# Changing a nanobody against a DUF2267 protein

The target is a bacterial DUF2267 domain-containing protein.

Target sequence: MSFMDLVQQVAANLEIDQGKAEKGIGAVLMALRMSLDPAGFAQVRLALPNCESLMGRALMSGARTGEMAALIGPTGLMAALAAAGYQKDDIPQLGRLVLEHLRPTIGTAQVEKFLQGAPALRG

Starting nanobody, numbered sequentially: EVQLVESGGGLVQPGRSLTLSCAASGFTFRTATMGWYRQAPGKQRELVAAIDVRGTEYADSVKGRFTISRDNAKNSIYLQMNSLRPEDTALYYCAAVVFGEIVRMYWGQGTQVTVSS

Folding the sequences together gives this model.
Amino acid sequence: MSFMDLVQQVAANLEIDQGKAEKGIGAVLMALRMSLDPAGFAQVRLALPNCESLMGRALMSGARTGEMAALIGPTGLMAALAAAGYQKDDIPQLGRLVLEHLRPTIGTAQVEKFLQGAPALRG
Amino acid sequence: EVQLVESGGGLVQPGRSLTLSCAASGFTFRTATMGWYRQAPGKQRELVAAIDVRGTEYADSVKGRFTISRDNAKNSIYLQMNSLRPEDTALYYCAAVVFGEIVRMYWGQGTQVTVSS
């Protein structure tokens, strides 16, 4: 499982360019990092070796006005996705694609726990 | 402690060039995502360019004129600004996303670029 495979799948399924796909994935990964314990996120890092690069770029896109605090929690996730060009109706499909890609790695229990805290990503 | 120190700003005529530098300390530089933001008077701060291990990204308004680069040996990033325009006048900030126990964005103090018009 590679980071390029996920980016390509998201870009193809949402009919968006690679850069927009990367920023969307990065925003979801940041939300996962804030939700999962360190052991759970270590599994994500093993599955996606460049995940911190994706998260950092999403944060910089979402912090266009310089407000880091706006990137934490449900409001921050939505702001980062809006800055990357996602519409509200696109977000459940993005969440589904990313979380189903990760489900074999982190398991159904962690995916469902994450979605309890980030319901906008339920696709 | 994290520090970002910008330098290289100044007053220049339209069409001229400047290079901004940002010296970083207090975090693992190689893996950080870093960038330049700018804020013109009365406007919101905006991302100008970003760099990480995967590559670079630019605002549309500066593509082809500005180049961000990184020197891991000097823990520094640079912004080469060519073909400067009066609209580029702003306070330019270095920024870094640092992945520790918490994820945090850090800012420098800013360096002023003024393109005379």
């Amino acid at each position: 499982m590679s980071f390029m495979d996920l980016v390509q799948q998201v870009a193809a399924n949402l009919e968006i360019d690679q850069g927009k796909a990367e920023k969307g994935i990065g925003a979801v990964l940041m939300a996962l990092r804030m939700s999962l314990d360190p052991a759970g996120f270590a599994q994500v890092r093993l599955a996606l070796p460049n995940c911190e690069s994706l998260m950092g770029r999403a944060l910089m896109s979402g912090a266009r006005t310089g407000e880091m605090a706006a990137l934490i929690g449900p409001t921050g996730l939505m702001a980062a996705l809006a800055a990357a060009g996602y519409q509200k109706d696109d977000i459940p499909q993005l969440g589904r694609l990313v979380l189903e890609h990760l489900r074999p790695t982190i398991g159904t229990a962690q995916v469902e726990k994450f979605l309890q805290g980030a319901p906008a990503l339920r696709g | 402690e994290v520090q970002l120190v910008e330098s290289g700003g100044g007053l220049v005529q339209p069409g001229r060039s400047l290079t901004l530098s940002c010296a970083a300390s207090g975090f693992t530089f190689r893996t950080a995502t870093m960038g330049w933001y700018r804020q013109a008077p009365g406007k919101q701060r905006e991302l100008v360019a970003a760099i990480d291990v995967r590559g670079t990204e630019y605002a549309d308004s500066v593509k082809g004129r500005f180049t961000i680069s990184r020197d891991n040996a000097k823990n520094s990033i640079y912004l080469q600004m060519n073909s400067l325009r009066p609209e580029d006048t702003a306070l330019y900030y270095c920024a870094a996303v640092v992945f520790g126990e918490i994820v945090r964005m850090y800012w420098g103090q800013g360096t002023q670029v003024t393109v005379s018009s």

Every structure and outcome here is a computed prediction, not a measurement.

## Round 1: G55Q

Does G55Q hurt binding?

Result: No, it is predicted to help, and this design becomes the running best. In CDR2, Gly55's backbone hydrogen bond to target Arg57 gives way to Gln55 packing against target Glu22. Binder Thr33 and Val53 gain hydrogen bonds to the target, which may explain the improvement.

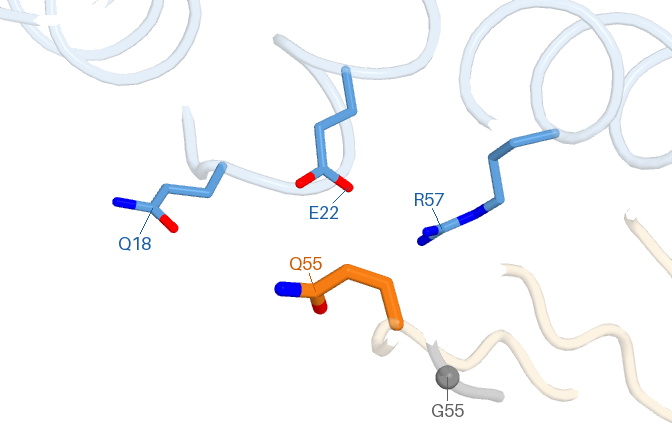
G55Q with target Gln18, Glu22 and Arg57 (old residue gray, new orange, target blue). Throughout, dashed lines are the polar contacts of just the one model drawn; the text goes by what most predictions agree on, which may be fewer bonds.

## Round 2: M105L

What happens to binding with M105L?

Result: Predicted binding deteriorates. Met105 in CDR3 rests against target Met60, Gly66 and Met68, whereas leucine only grazes the target. The shorter, branched side chain probably fits this patch less well.

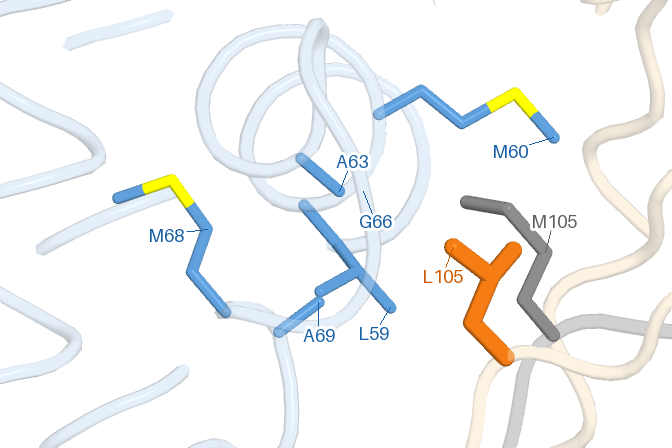
M105L with target Leu59, Met60, Gly66 and Met68.

## Round 3: T31Q

Does T31Q reduce the binder's hold?

Result: Yes, the modelled hold is reduced. Thr31 in CDR1 brushes target Ser53, while glutamine finds no stable partner. Binder Val53 also loses its hydrogen bond to that serine, so the cost may be indirect.

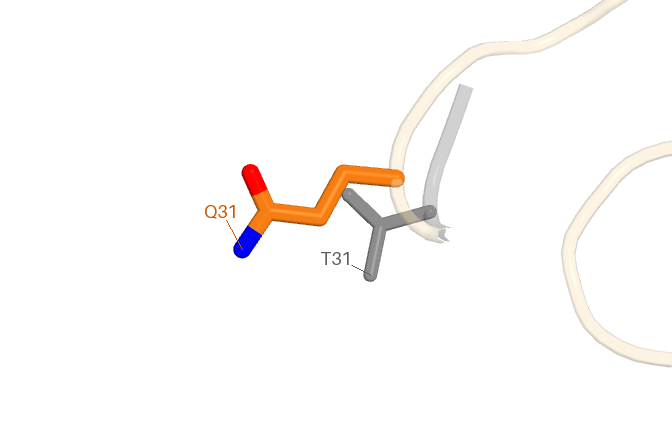
T31Q, with the old binder laid onto the new pose.

## Round 4: E57L

If E57L were the only difference from the running best, would binding remain the same?

Result: No, it is predicted to fall sharply. Glu57 in CDR2 forms salt bridges with target Lys23 and Arg57 and a hydrogen bond with target Ser61. Leucine can form none of these and lies against target Ala63 and Arg64 instead.

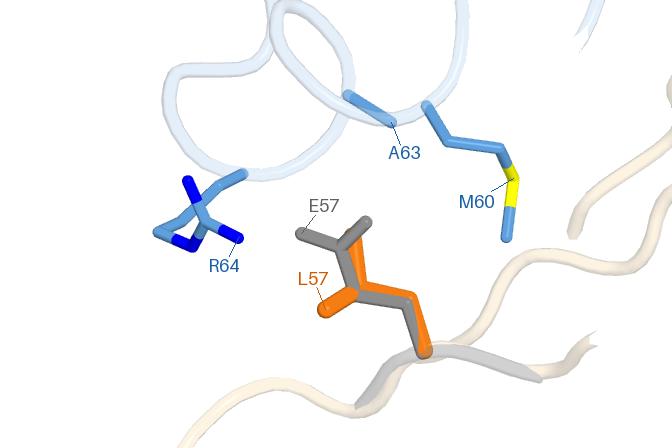
E57L with target Met60, Ala63 and Arg64, the old binder overlaid on the new pose.

## Round 5: V103F

Does V103F hurt binding?

Result: Yes, predicted binding suffers badly. Val103 in CDR3 contacts target Met30 and Ile72; phenylalanine reaches target Met30, Arg33, Met34 and Met68. However, binder Tyr37 and Leu47 lose their packing against target Met60, suggesting that the ring displaces the framework.

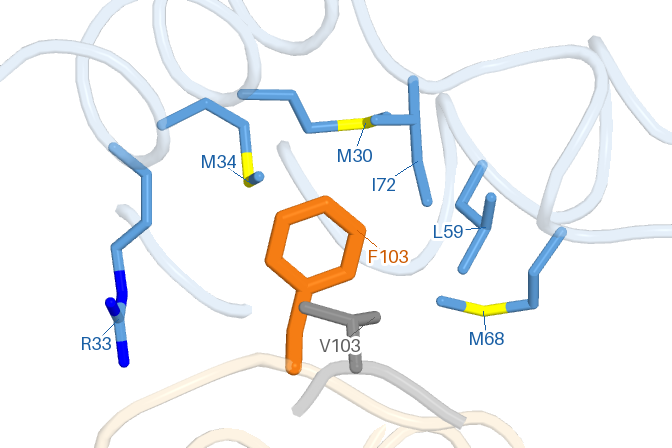
V103F with target Met30, Arg33, Met34, Met68 and Ile72.

## Round 6: F99Y

What happens when the binder carries F99Y?

Result: Modelled binding deteriorates greatly. Phe99 in CDR3 lies across target Arg33, Glu52, Met55 and Gly56. Tyrosine hydrogen-bonds to the target backbone at Glu52 and Gly56, but the pose shifts and binder Thr33 loses its hydrogen bonds. Accommodating the hydroxyl may cost more than it returns.

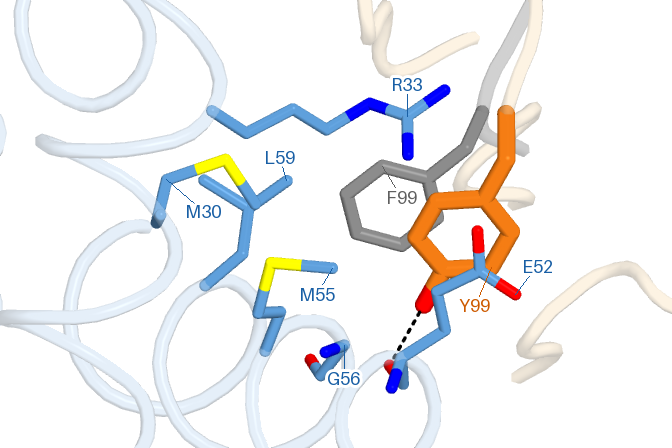
F99Y with target Arg33, Glu52, Met55 and Gly56.

## Round 7: M105W

Does M105W loosen the hold on the target?

Result: Yes, the predicted hold is much reduced. Tryptophan keeps methionine's partners and adds target Leu59 and Ala63. Yet binder Thr33 loses its hydrogen bonds and binder Tyr37 stops packing against target Met60, so the bulk may wedge the surfaces apart.

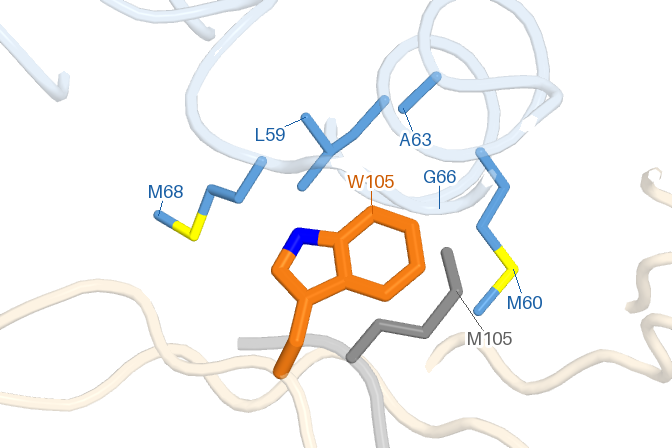
M105W with target Leu59, Met60, Ala63 and Met68.

## Round 8: A95I

With A95I as the only change, would binding remain the same?

Result: No, it is expected to decrease. At the base of CDR3, isoleucine presses against target Met60, which alanine hardly reaches. Binder Met105 loses its own contact with that methionine, suggesting competition for space.

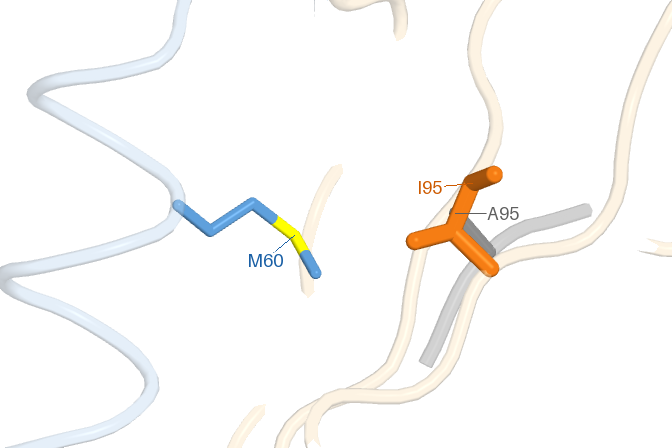
A95I with target Met60.

## Round 9: E57W

Does E57W hurt binding?

Result: Yes, the prediction is far worse. No reliable pose emerges, so the new contacts are unknown. Like leucine, tryptophan lacks the negative charge that pairs with target Lys23 and Arg57, a likely reason.

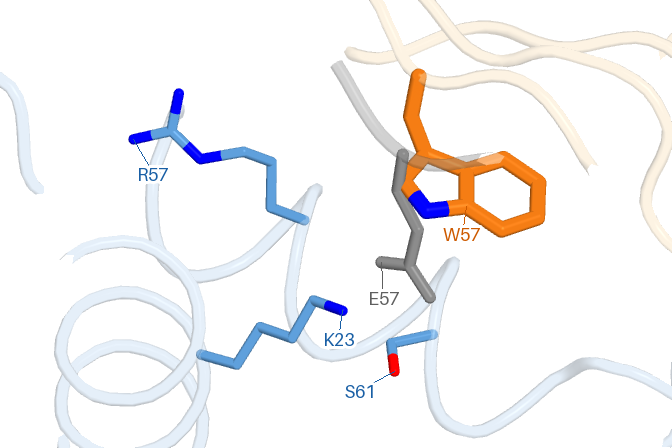
E57W with target Lys23, Arg57 and Ser61.

## Round 10: A95K

What happens to binding with A95K?

Result: Predicted binding deteriorates severely, and the binder cannot be placed with confidence. Together with A95I, this suggests little spare room beside target Met60; burying a charge there could add to the cost.

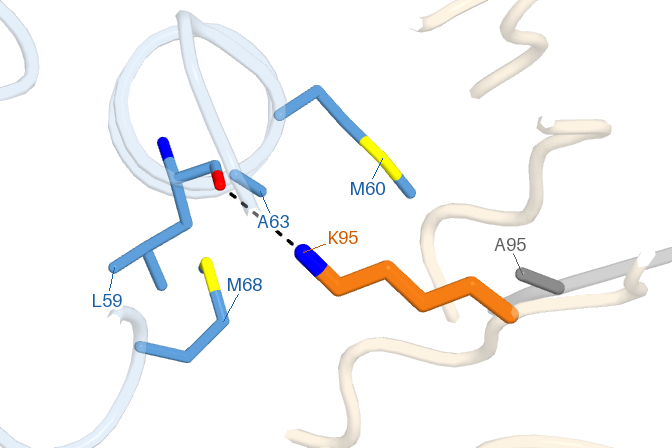
A95K with target Leu59, Met60, Ala63 and Met68.

## Round 11: M105I

Does M105I reduce the binder's hold?

Result: Yes, the computed hold is far weaker. Isoleucine keeps target Met68 and gains Leu59, but gives up Met60 and Gly66. With leucine and tryptophan also faring worse, this patch seems to favor methionine's slender, flexible chain.

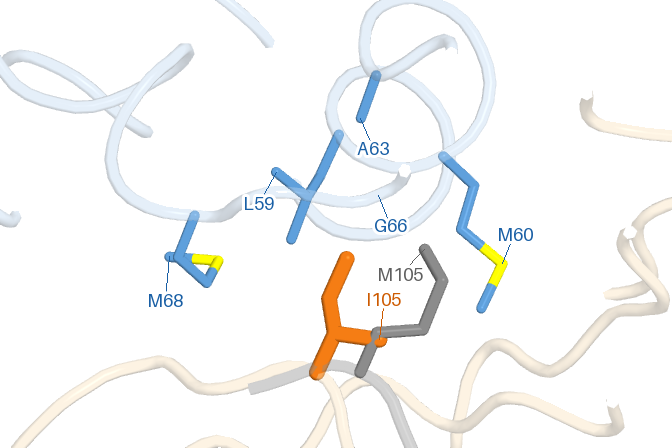
M105I with target Leu59, Met60, Gly66 and Met68.

## Round 12: G35L and V97I

If G35L and V97I were the only differences, would binding remain the same?

Result: No, it is predicted to drop steeply, with no dependable pose. Gly35 in CDR1 skims target Met60, and Val97 in CDR3 contacts target Gly56, Met60 and Met68. Enlarging both may crowd this area, though neither change can be blamed alone.

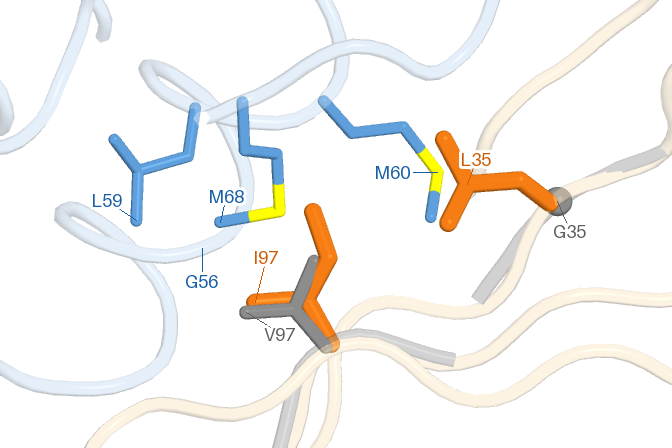
G35L and V97I laid onto the earlier pose, with target Gly56, Met60 and Met68.

## Round 13: T56Y and A95Y

Do T56Y and A95Y hurt binding?

Result: Yes, predicted binding is far poorer and the pose uncertain. Beforehand, Thr56 in CDR2 hydrogen-bonds through its backbone to target Arg57. Crowding by binder Tyr95 would fit the other losses at that position, but the two effects cannot be separated.

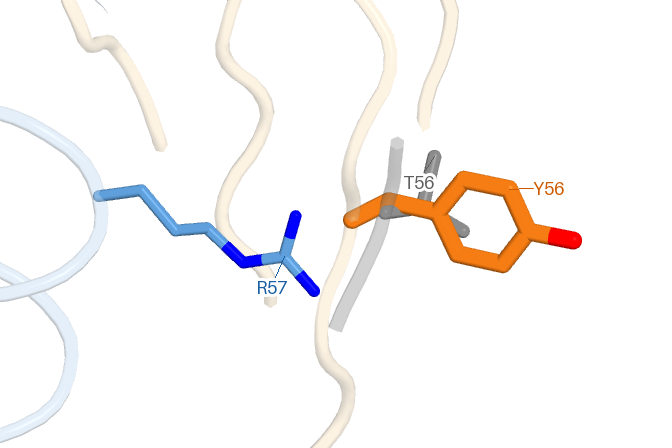
T56Y laid onto the earlier pose, with target Arg57.

## Round 14: E57D and V103P

What happens when the binder carries E57D and V103P?

Result: Predicted binding improves, and both join G55Q in the running best. Binder Asp57 keeps the salt bridges to target Lys23 and Arg57, though not the hydrogen bond to Ser61. Binder Pro103 retains target Met30 and Ile72 and adds Leu59, while binder Glu101 gains a backbone hydrogen bond to target Arg33. Preserved charge and a stiffer CDR3 may contribute, but neither change is tested alone.

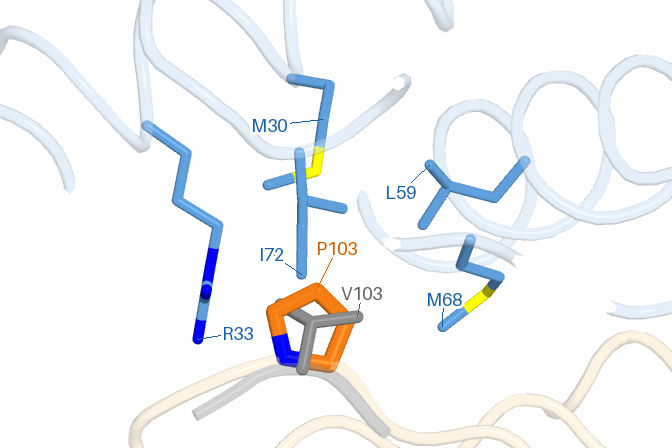
V103P with target Met30, Arg33, Leu59 and Ile72.

## Round 15: T33F

Does T33F loosen the hold on the target?

Result: Yes, the expected hold is greatly reduced, and no trustworthy pose remains. Thr33 in CDR1 hydrogen-bonds to the target backbone at Ser53 and Arg57 and nestles against target Gly56, Arg57 and Met60. Phenylalanine lacks the hydroxyl and is probably too large to sit so near the helix.

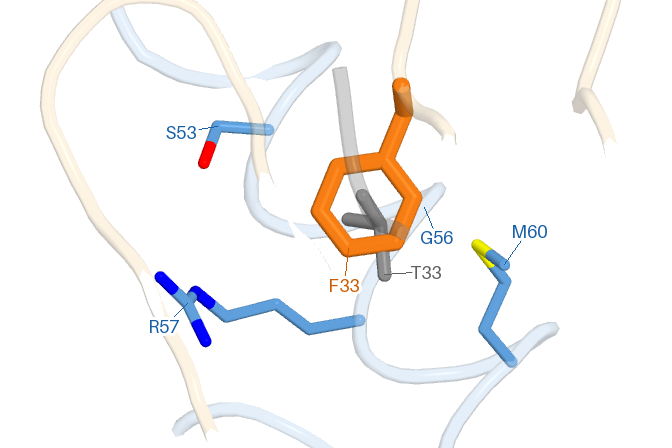
T33F with target Ser53, Gly56, Arg57 and Met60.

## Round 16: D52L

With D52L as the only change, would binding remain the same?

Result: Yes, predicted binding is about the same, so the change is not kept. Asp52 in CDR2 forms a salt bridge with target Arg57 but lies near the like charge of target Glu22. Leucine contacts target Ser53 and Arg57, while binder Thr33 loses its hydrogen bonds. Relief from repulsion may offset the lost bridge and bonds.

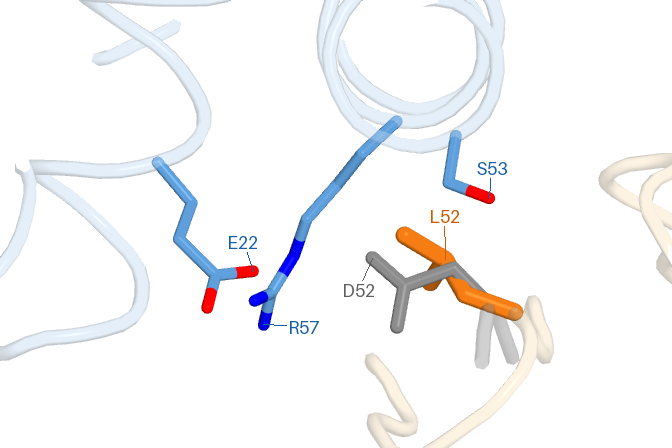
D52L with target Glu22, Ser53 and Arg57.

## Round 17: T56K

Does T56K hurt binding?

Result: No, modelled binding is essentially unchanged, and the running best keeps Thr56. Both residues make only glancing contact with target Arg57, so this side chain probably contributes little.

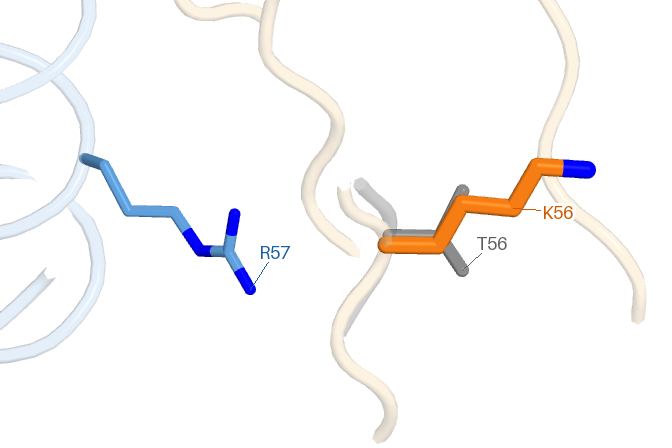
T56K with target Arg57.

## Round 18: R54V and V97T

What happens to binding with R54V and V97T?

Result: Predicted binding deteriorates sharply. In CDR2, R54V trades a salt bridge with target Glu22 for contact with target Phe3. In CDR3, the more polar Thr97 keeps target Gly56 but loses Met60 and Met68. Either loss, or both, could be responsible.

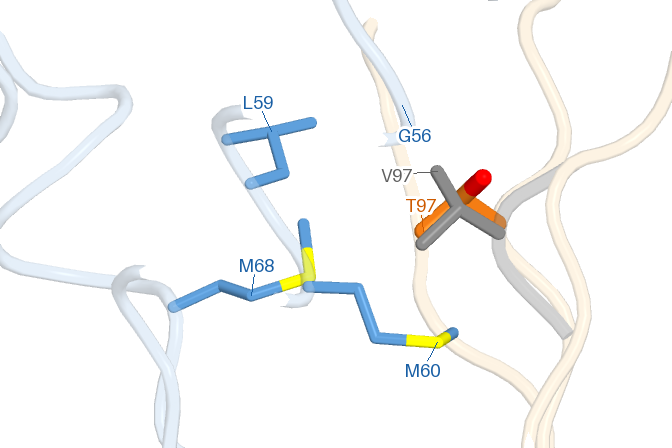
V97T with target Gly56, Leu59, Met60 and Met68.

## Round 19: D52T

Does D52T reduce the binder's hold?

Result: No, the predicted hold becomes firmer, and the change is kept. Threonine gives up the salt bridge but stays against target Arg57, without placing a negative charge near target Glu22. Unlike leucine, it preserves binder Thr33's hydrogen bond to target Arg57, which may tip the balance. Binder Gln55 and Phe99 also gain contacts with target Arg57 and Arg33, respectively.

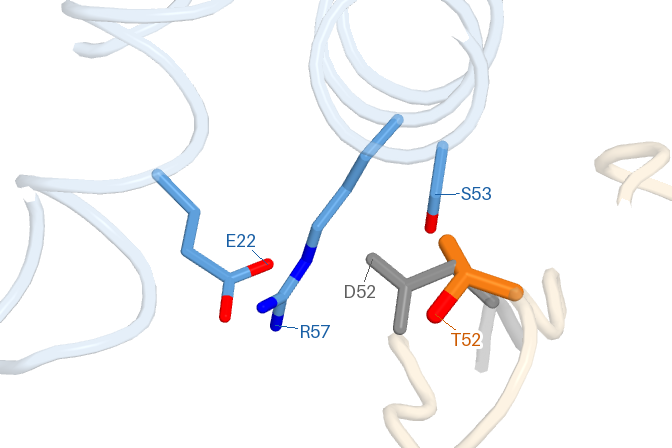
D52T with target Glu22, Ser53 and Arg57.

## The final design

The overall best carries D52T, G55Q, E57D and V103P. It is predicted to bind far better than the starting nanobody, with a confidently modelled interface.

Final sequence: EVQLVESGGGLVQPGRSLTLSCAASGFTFRTATMGWYRQAPGKQRELVAAITVRQTDYADSVKGRFTISRDNAKNSIYLQMNSLRPEDTALYYCAAVVFGEIPRMYWGQGTQVTVSS

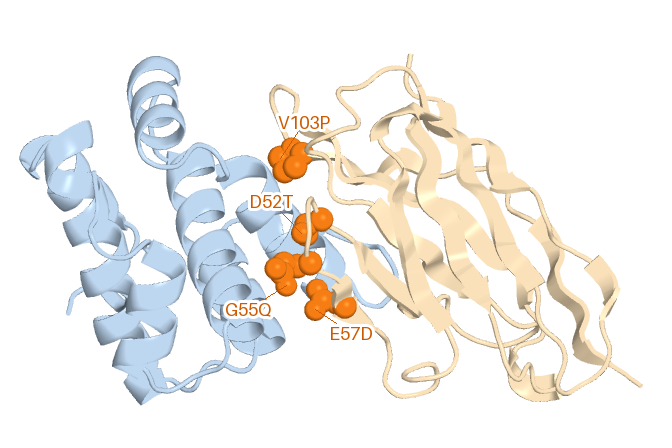
The final complex, with the target pale blue, the binder pale orange and the changed side chains as orange spheres.

## What this target wants from a binder

In CDR2, the predictions favor an acidic side chain at binder position 57, facing target Lys23 and Arg57, with neutral, polar Thr52 and Gln55 nearby. Binder position 56 tolerates lysine without benefit.

Against the methionine-rich target surface, they favor closely fitting nonpolar side chains. Binder Val97 and flexible Met105 cover target Met60 and Met68, binder Phe99 lies along the helix at target Met55 and Gly56, and compact binder Pro103 meets target Met30, Leu59 and Ile72. Binder Thr33 supplies a small hydrogen-bonding side chain, while framework Tyr37 and Leu47 link target Met60 to the loop that follows it.

The predictions argue against removing the charge at binder position 57, enlarging binder residues 33, 95 or 103, adding a hydroxyl to Phe99, or making position 105 branched or bulky. Extra local contact often comes at the expense of the fit elsewhere.